Q: The target is a DUF4398 domain-containing protein from Hymenobacter setariae.

Target sequence: MPKYLLLLALLALGACHSQDSSVPAIVRAAVAQAQRDSAKAARLDRTARYYRDLGQTYEDSATLYHLQSTHVKAQITAADSATLQRFFAGY

Starting minibinder: SPMVREYIKTMRVLRRELEALVEEAEEEGLSKEEKEEIKKSALSLLTEIAFVIQEAEKNGGFDNPEAREEKRILVKKAKIILKLINQ

Predicted structure:
């Protein structure tokens, strides 16, 4: 079992026992950070699986390559908030 | 159509990523730096969604009702994250 998973379990047990406010703020902050890091890792993992699935599924190569190009283009040249608000408001 | 199936598959993946990002954005105790990182990720993801919708519209992908429903859900969640990152 990875040691940070064990650490997270121990910190969660501490938070469960601290139904009062005596649990040190450092422990609660560490648990919250670990939870946010886990969510970020899960999001990156889903993005990696998305890219792998597109690369592994070869059924219409023109469509697949276009969608992969769209993904890369969005990473390099993200639109600003105002432009996106206008786009989605039209729906 | 293999083309429409690929649009639906892609939109479903993007919806799941958007849902995860909304959950992250709704967490309490986010630092200023964490909020900026979420905003950057959201702008990139929303840009990809907009490109996919535009391409599907150009190619008749929304003649299919399943694809139209995925677009509707994506647009709804896109509006939610835009409100969250502009707070």
């Amino acid at each position: 079992m990875p040691k940070y998973l064990l650490l997270l379990a121990l910190l969660a047990l501490g938070a469960c026992h601290s139904q009062d406010s005596s649990v040190p703020a450092i422990v609660r902050a560490a648990v919250a950070q670990a939870q946010r890091d886990s969510a970020k890792a899960a999001r990156l993992d889903r993005t990696a699986r998305y890219y792998r699935d597109l690369g592994q599924t070869y059924e219409d190569s023109a469509t697949l390559y276009h969608l992969q190009s769209t993904h890369v283009k969005a990473q390099i040249t993200a639109a600003d908030s105002a432009t996106l608000q206008r786009f989605f408001a039209g729906y | 159509s293999p083309m429409v199936r690929e649009y639906i598959k892609t939109m479903r993946v993007l919806r799941r990523e958007l849902e995860a990002l909304v959950e992250e954005a709704e967490e309490e105790g986010l630092s200023k730096e964490e909020k900026e990182e979420i905003k950057k990720s959201a702008l990139s993801l929303l840009t990809e969604i907009a490109f996919v919708i535009q391409e599907a519209e150009k190619n008749g992908g929304f003649d299919n009702p399943e694809a139209r429903e995925e677009k509707r859900i994506l647009v709804k969640k896109a509006k939610i994250i835009l409100k969250l990152i502009n707070q």

All structures and binding outcomes here are computed, and none has been measured.

What does S44V, in the binder's second helix, do?

A: Predicted binding stays about the same. Valine replaces a small hydroxyl side chain with a hydrophobic one, but neither design settles convincingly on the target, so there are no reliable contacts to compare. The starting design remains the reference.

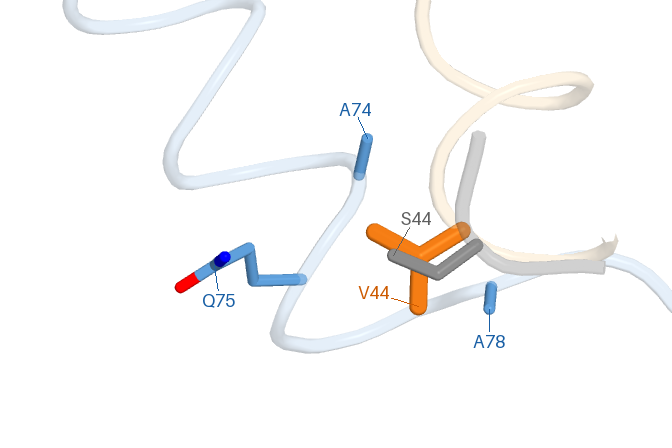
S44V near target A74, Q75 and A78, with the old side chain gray, the new one orange and target residues blue. In every panel, a dashed line is a polar contact in that particular model; the text counts only contacts that most of the models share.

Q: What about E6Q, in the first helix?

A: This candidate is predicted to bind about as well as the reference. It loses a negative charge while keeping its shape, but its placement remains uncertain, and the mutation is set aside.

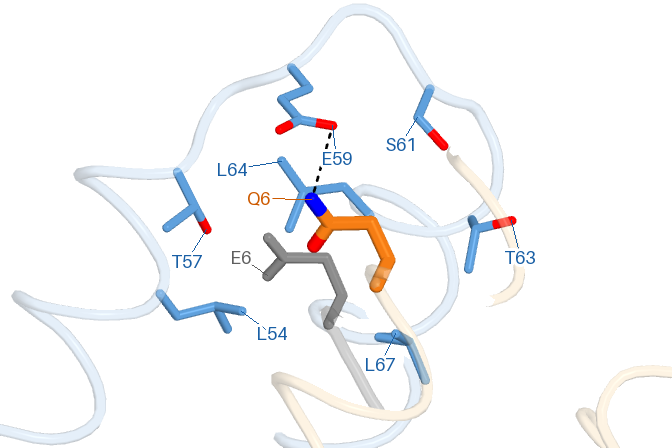
E6Q with target residues including E59, T63 and L67.

Q: And V13M, further along that helix?

A: No real change is predicted. Methionine is longer and more flexible than valine, yet the binder still has no well-defined position. V13 stays.

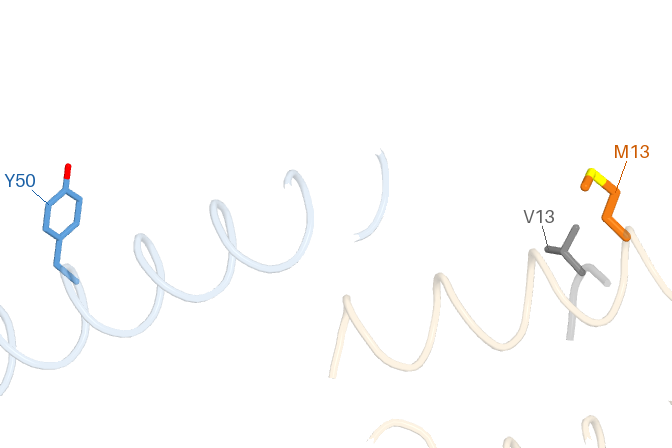
V13M with target Y50.

Q: The next candidate combines E48Q and F51Y in the second helix. How does it fare?

A: It is predicted to bind better, and a credible complex appears. Binder Q48 hydrogen-bonds to target T70 and the backbone of L67, while resting against T70 and H71. Binder Y51 lies against target K73 and A74 and hydrogen-bonds to T77. Both mutations add hydrogen-bond donors, an amide and a hydroxyl, which may help fix the helix in place, though this candidate cannot apportion the credit. The pair becomes part of the reference.

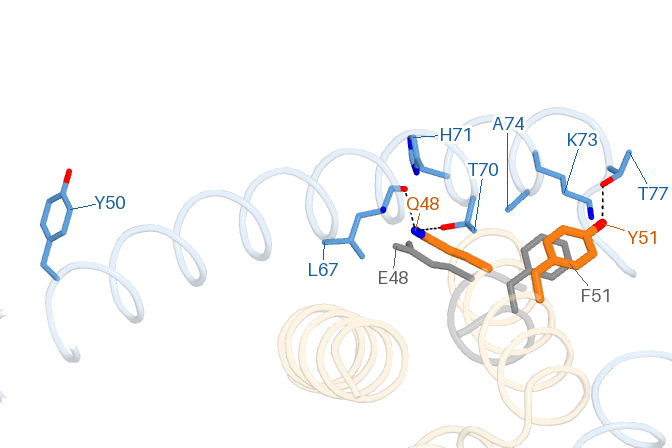
E48Q and F51Y with target residues including L67, T70, H71, K73, A74 and T77.

Q: What happens with L43T, also in the second helix?

A: The result is a predicted loss. The binder's leucine sits against target S81, and with threonine the complex is no longer well defined. A shorter, more polar side chain probably fills that space poorly. L43 is kept.

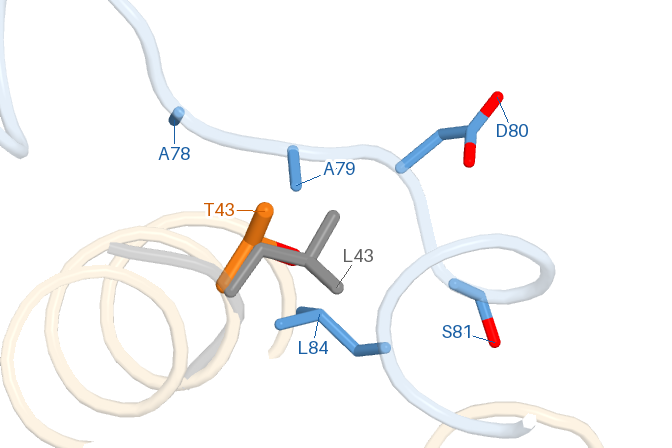
L43T laid onto the reference pose, with target A79, D80, S81 and L84.

Q: And the same substitution in the third helix, L82T?

A: It is predicted to bind worse. Binder L82 nestles against target L84 and Q85, whereas the threonine candidate has no dependable placement. Lost reach and hydrophobic surface are a plausible cause. The reference stands.

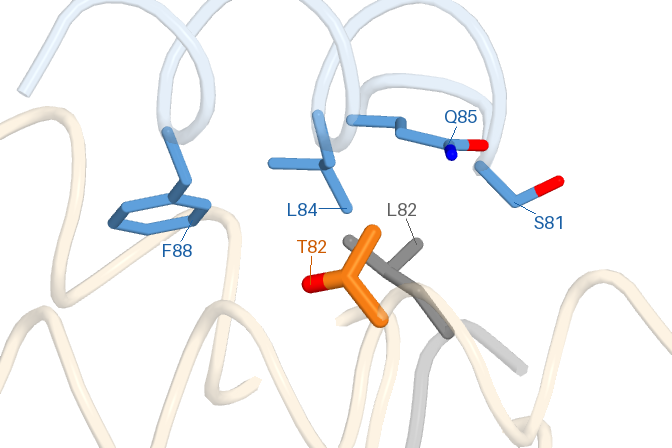
L82T with target S81, L84, Q85 and F88.

Q: What does E6Q do on the current reference?

A: This time it brings a predicted gain. Binder E6 only touches target A62, while Q6 hydrogen-bonds to that residue's backbone and leans on H66. An amide can donate to a backbone carbonyl, which a charged glutamate cannot. The earlier neutral result may reflect the lack of a settled interface to build on. Q6 is carried forward.

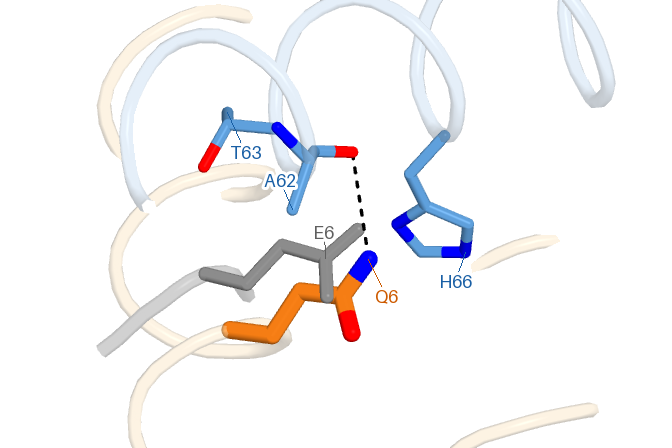
E6Q with target A62, T63 and H66.

Q: How does Q6A compare?

A: Alanine is predicted to bind worse. It touches target A62 and makes a backbone hydrogen bond to T63, but gives up the bond to A62 and the contact with H66. Binder T10 and Y51 also lose their hydrogen bonds to target H66 and T77, despite some new packing elsewhere. Removing the glutamate's charge is apparently not enough; the amide itself seems useful. Q6 stays.

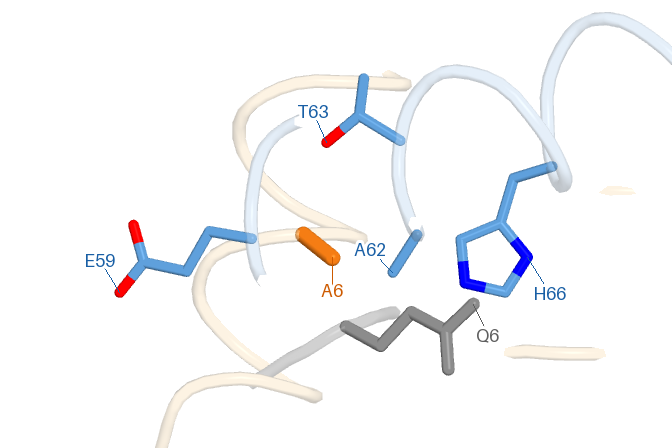
Q6A with target E59, A62, T63 and H66.

Q: What about V75E with L82M, both in the third helix?

A: Together they give a predicted loss. Binder V75 touches target F88 and Y91, but glutamate keeps only F88, and binder I53, E57 and K71 also lose hold of Y91. Methionine retains the leucine's contacts with target L84 and Q85 and adds S81. A charge beside the aromatic rings is the likelier culprit, although neither mutation is tested alone. Both are dropped.

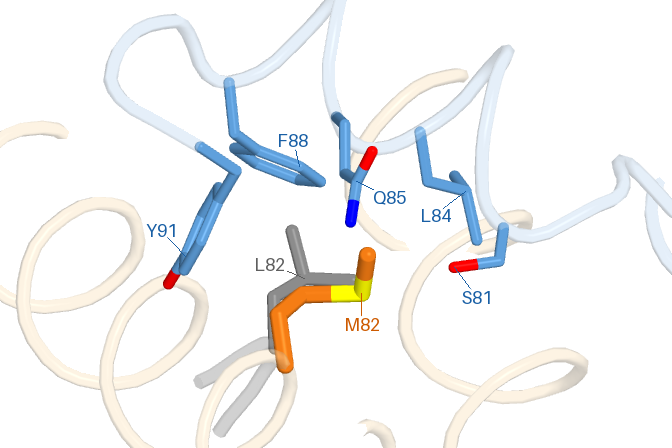
L82M with target S81, L84, Q85, F88 and Y91.

Q: And K9Y in the first helix, paired with I49A in the second?

A: This candidate is predicted to bind far worse, with no trustworthy complex. Binder K9 forms a salt bridge with target E59, which tyrosine cannot replace. Binder I49 presses against target F88, and alanine offers much less surface. Either loss could matter, and the reference keeps both residues.

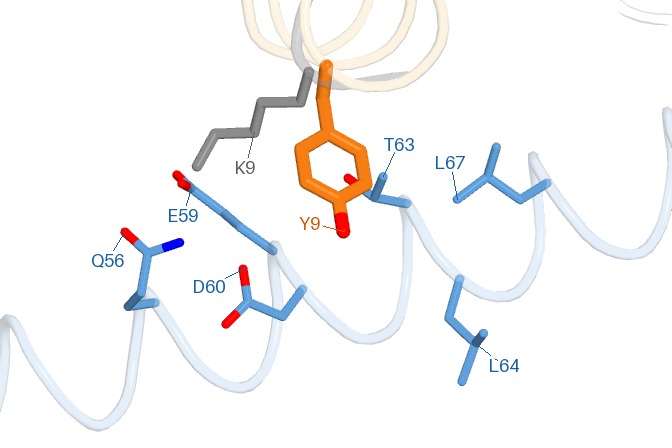
K9Y laid onto the reference pose, with target residues including E59, D60 and T63.

Q: What does L46W do in the second helix?

A: It causes a large predicted loss. Binder L46 fits against target L84 and F88, and with tryptophan the binder's position becomes uncertain. Both side chains are hydrophobic, so the likely problem is a bulky, rigid ring in a space suited to leucine. L46 remains.

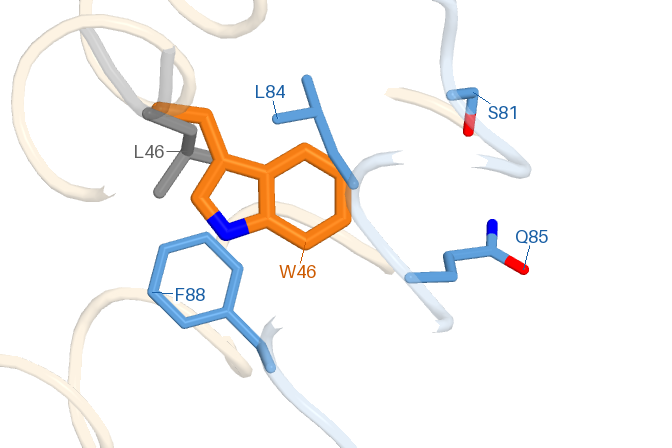
L46W with target S81, L84, Q85 and F88.

Q: How about V75L with L82Y?

A: Predicted binding is much worse. Binder L75 keeps target Y91 but trades F88 for F87. Binder Y82 touches target L84 and F88 and hydrogen-bonds to the backbone of Q85. Meanwhile, the second helix loses contacts from L43 to target S81, L46 to F88 and T47 to the backbone of A79. The added bulk may pry that helix away, though the blame cannot be assigned to one mutation. Neither is kept.

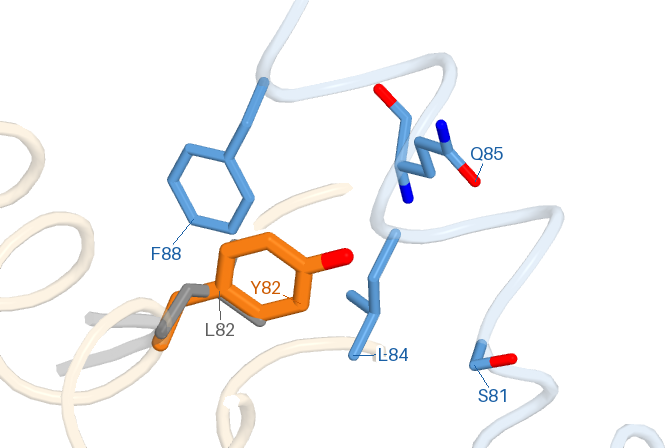
L82Y with target S81, L84, Q85 and F88.

Q: What happens when Q48E restores the original glutamate?

A: The candidate is predicted to bind far worse, and the binder shifts. Its hydrogen bonds from position 48 to target L67 and T70 give way to bonds with H71 and the target's own Y51. The first helix finds other partners, losing the bond from Q6 to target A62 and the salt bridge from K9 to E59. Since the binder's Y51 is still present, this shows that Q48 matters in its own right, probably as a donor to the target's backbone. Q48 is retained.

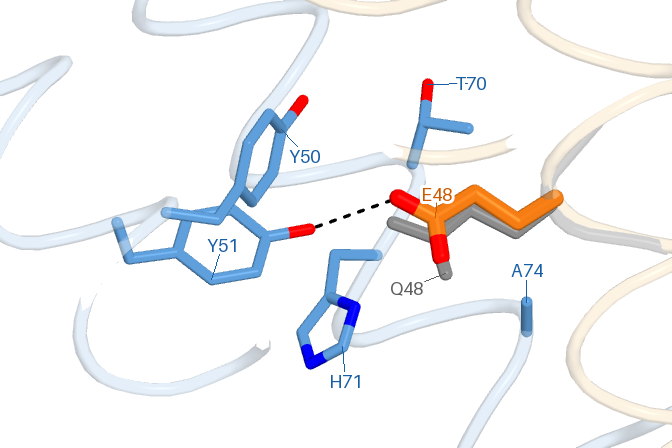
Q48E with the old binder laid onto the new pose, showing target Y50, Y51, T70, H71 and A74.

Q: What does S44V do on the current reference?

A: Here it is predicted to bind better. Binder S44 hydrogen-bonds to target Q75, while valine gives up that bond and packs against both A74 and Q75. Covering this surface appears to be worth more than a polar bond that water could also supply. V44 joins the reference.

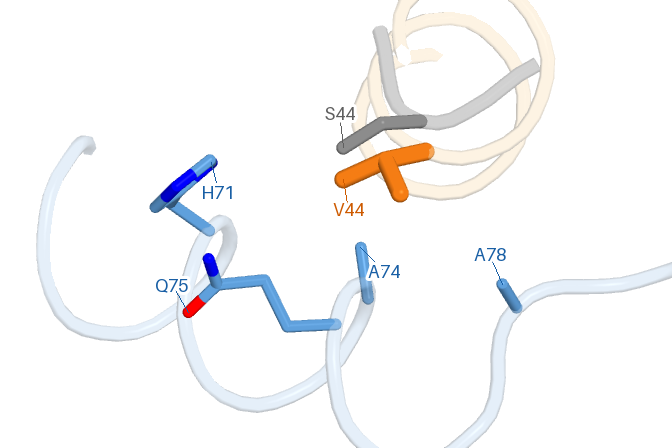
S44V with target H71, A74, Q75 and A78.

Q: And Q48L?

A: That is a large predicted loss. Leucine still lies against target T70 and H71 but cannot hydrogen-bond to T70 or the backbone of L67. Binder R5 and Q6 lose their contacts with target E59, A62 and H66, while V13 and L14 meet target Y50. Glutamate offers polarity and leucine offers packing, but neither can donate a hydrogen bond, which points again to the amide. Q48 stays.

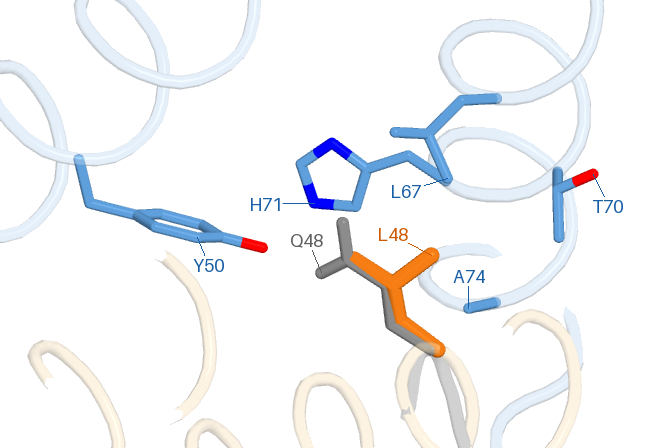
Q48L with the old binder laid onto the new pose, showing target Y50, L67, T70, H71 and A74.

Q: What about A50M in the second helix, with D63E in a loop?

A: Predicted binding is essentially unchanged. Binder M50 keeps the alanine's contact with target F87 and also reaches L84, while position 63 has no lasting contact as either acid. Binder Y51 gains a hydrogen bond to the backbone of target T77, and E57 stops packing against Y91. The reference stands.

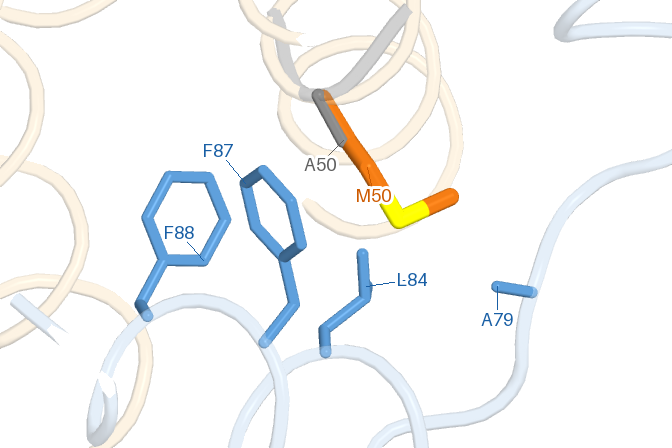
A50M with target A79, L84, F87 and F88.

Q: And A50M by itself?

A: It is predicted to bind about the same as the reference. The added contact with target L84 and the bond to the backbone of T77 both recur, and the contacts do not explain why they bring no benefit. There is evidently room for methionine, but A50 is kept.

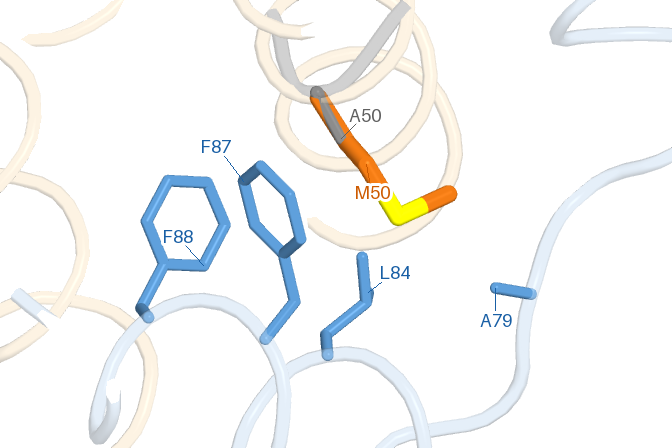
A50M alone, with target A79, L84, F87 and F88.

Q: How does L43V with E57A, both in the second helix, fare?

A: The pair is predicted to bind worse. Binder position 43 trades target S81 for L84, and binder L82 picks up F88. Alanine at 57 loses the glutamate's hydrogen bond and packing with target Y91. Shortening either side chain could be responsible, so the cause stays open. Neither mutation is carried forward.

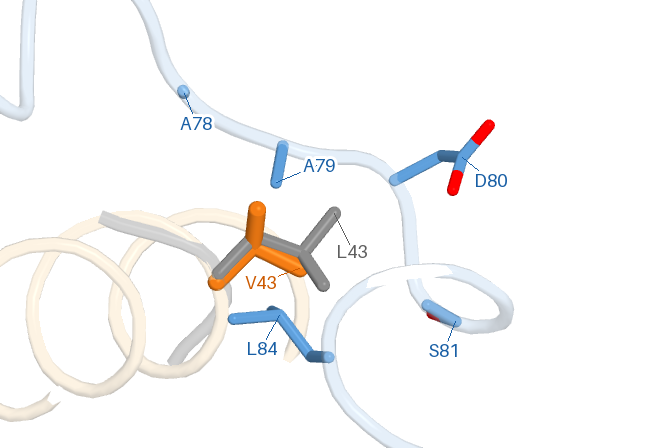
L43V with target A78, A79, D80, S81 and L84.

Q: Which design is best overall?

A: It is the reference carrying E6Q, S44V, E48Q and F51Y, which is predicted to bind far better than the start and has a confidently modelled interface.

Final sequence: SPMVRQYIKTMRVLRRELEALVEEAEEEGLSKEEKEEIKKSALVLLTQIAYVIQEAEKNGGFDNPEAREEKRILVKKAKIILKLINQ

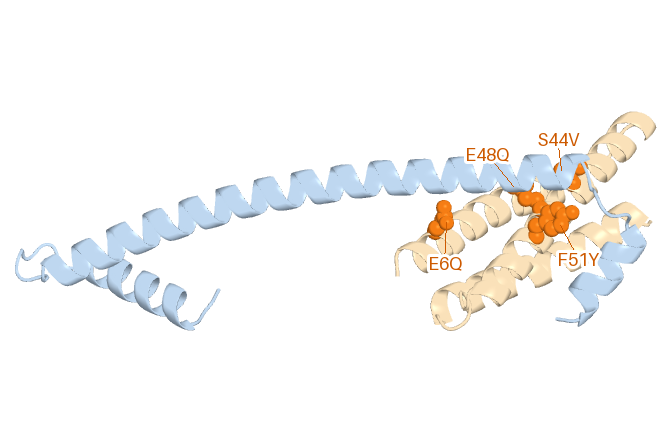
The final complex, with the target pale blue, the binder pale orange and the side chains that differ from the start as orange spheres.

Q: What does this target want from a binder?

A: Along the target helix bearing A62, L67 and T70, the predictions favor neutral amides that can bond to its backbone. Glutamine at binder position 48 has the strongest support, followed by glutamine at 6. Nearby, binder R5 and K9 meet the acidic patch at target E59 and D60. Valine is favored over serine at 44, against target A74 and Q75, and binder Y51 links to T77, though its separate contribution is untested.

Around target S81, L84, F87, F88 and Y91, the predictions favor moderately sized hydrophobic side chains: binder L43, L46, I49, V75 and L82, with E57 bonding to Y91. The evidence for K9, I49, E57 and V75 comes only from paired mutations. Position 50 accepts alanine or methionine.

The substitutions to avoid are glutamate or leucine at 48, glutamate or alanine at 6, threonine at 43 or 82, and tryptophan at 46. Added bulk at 75 and 82 together is also disfavored, as, less certainly, is a negative charge at 75.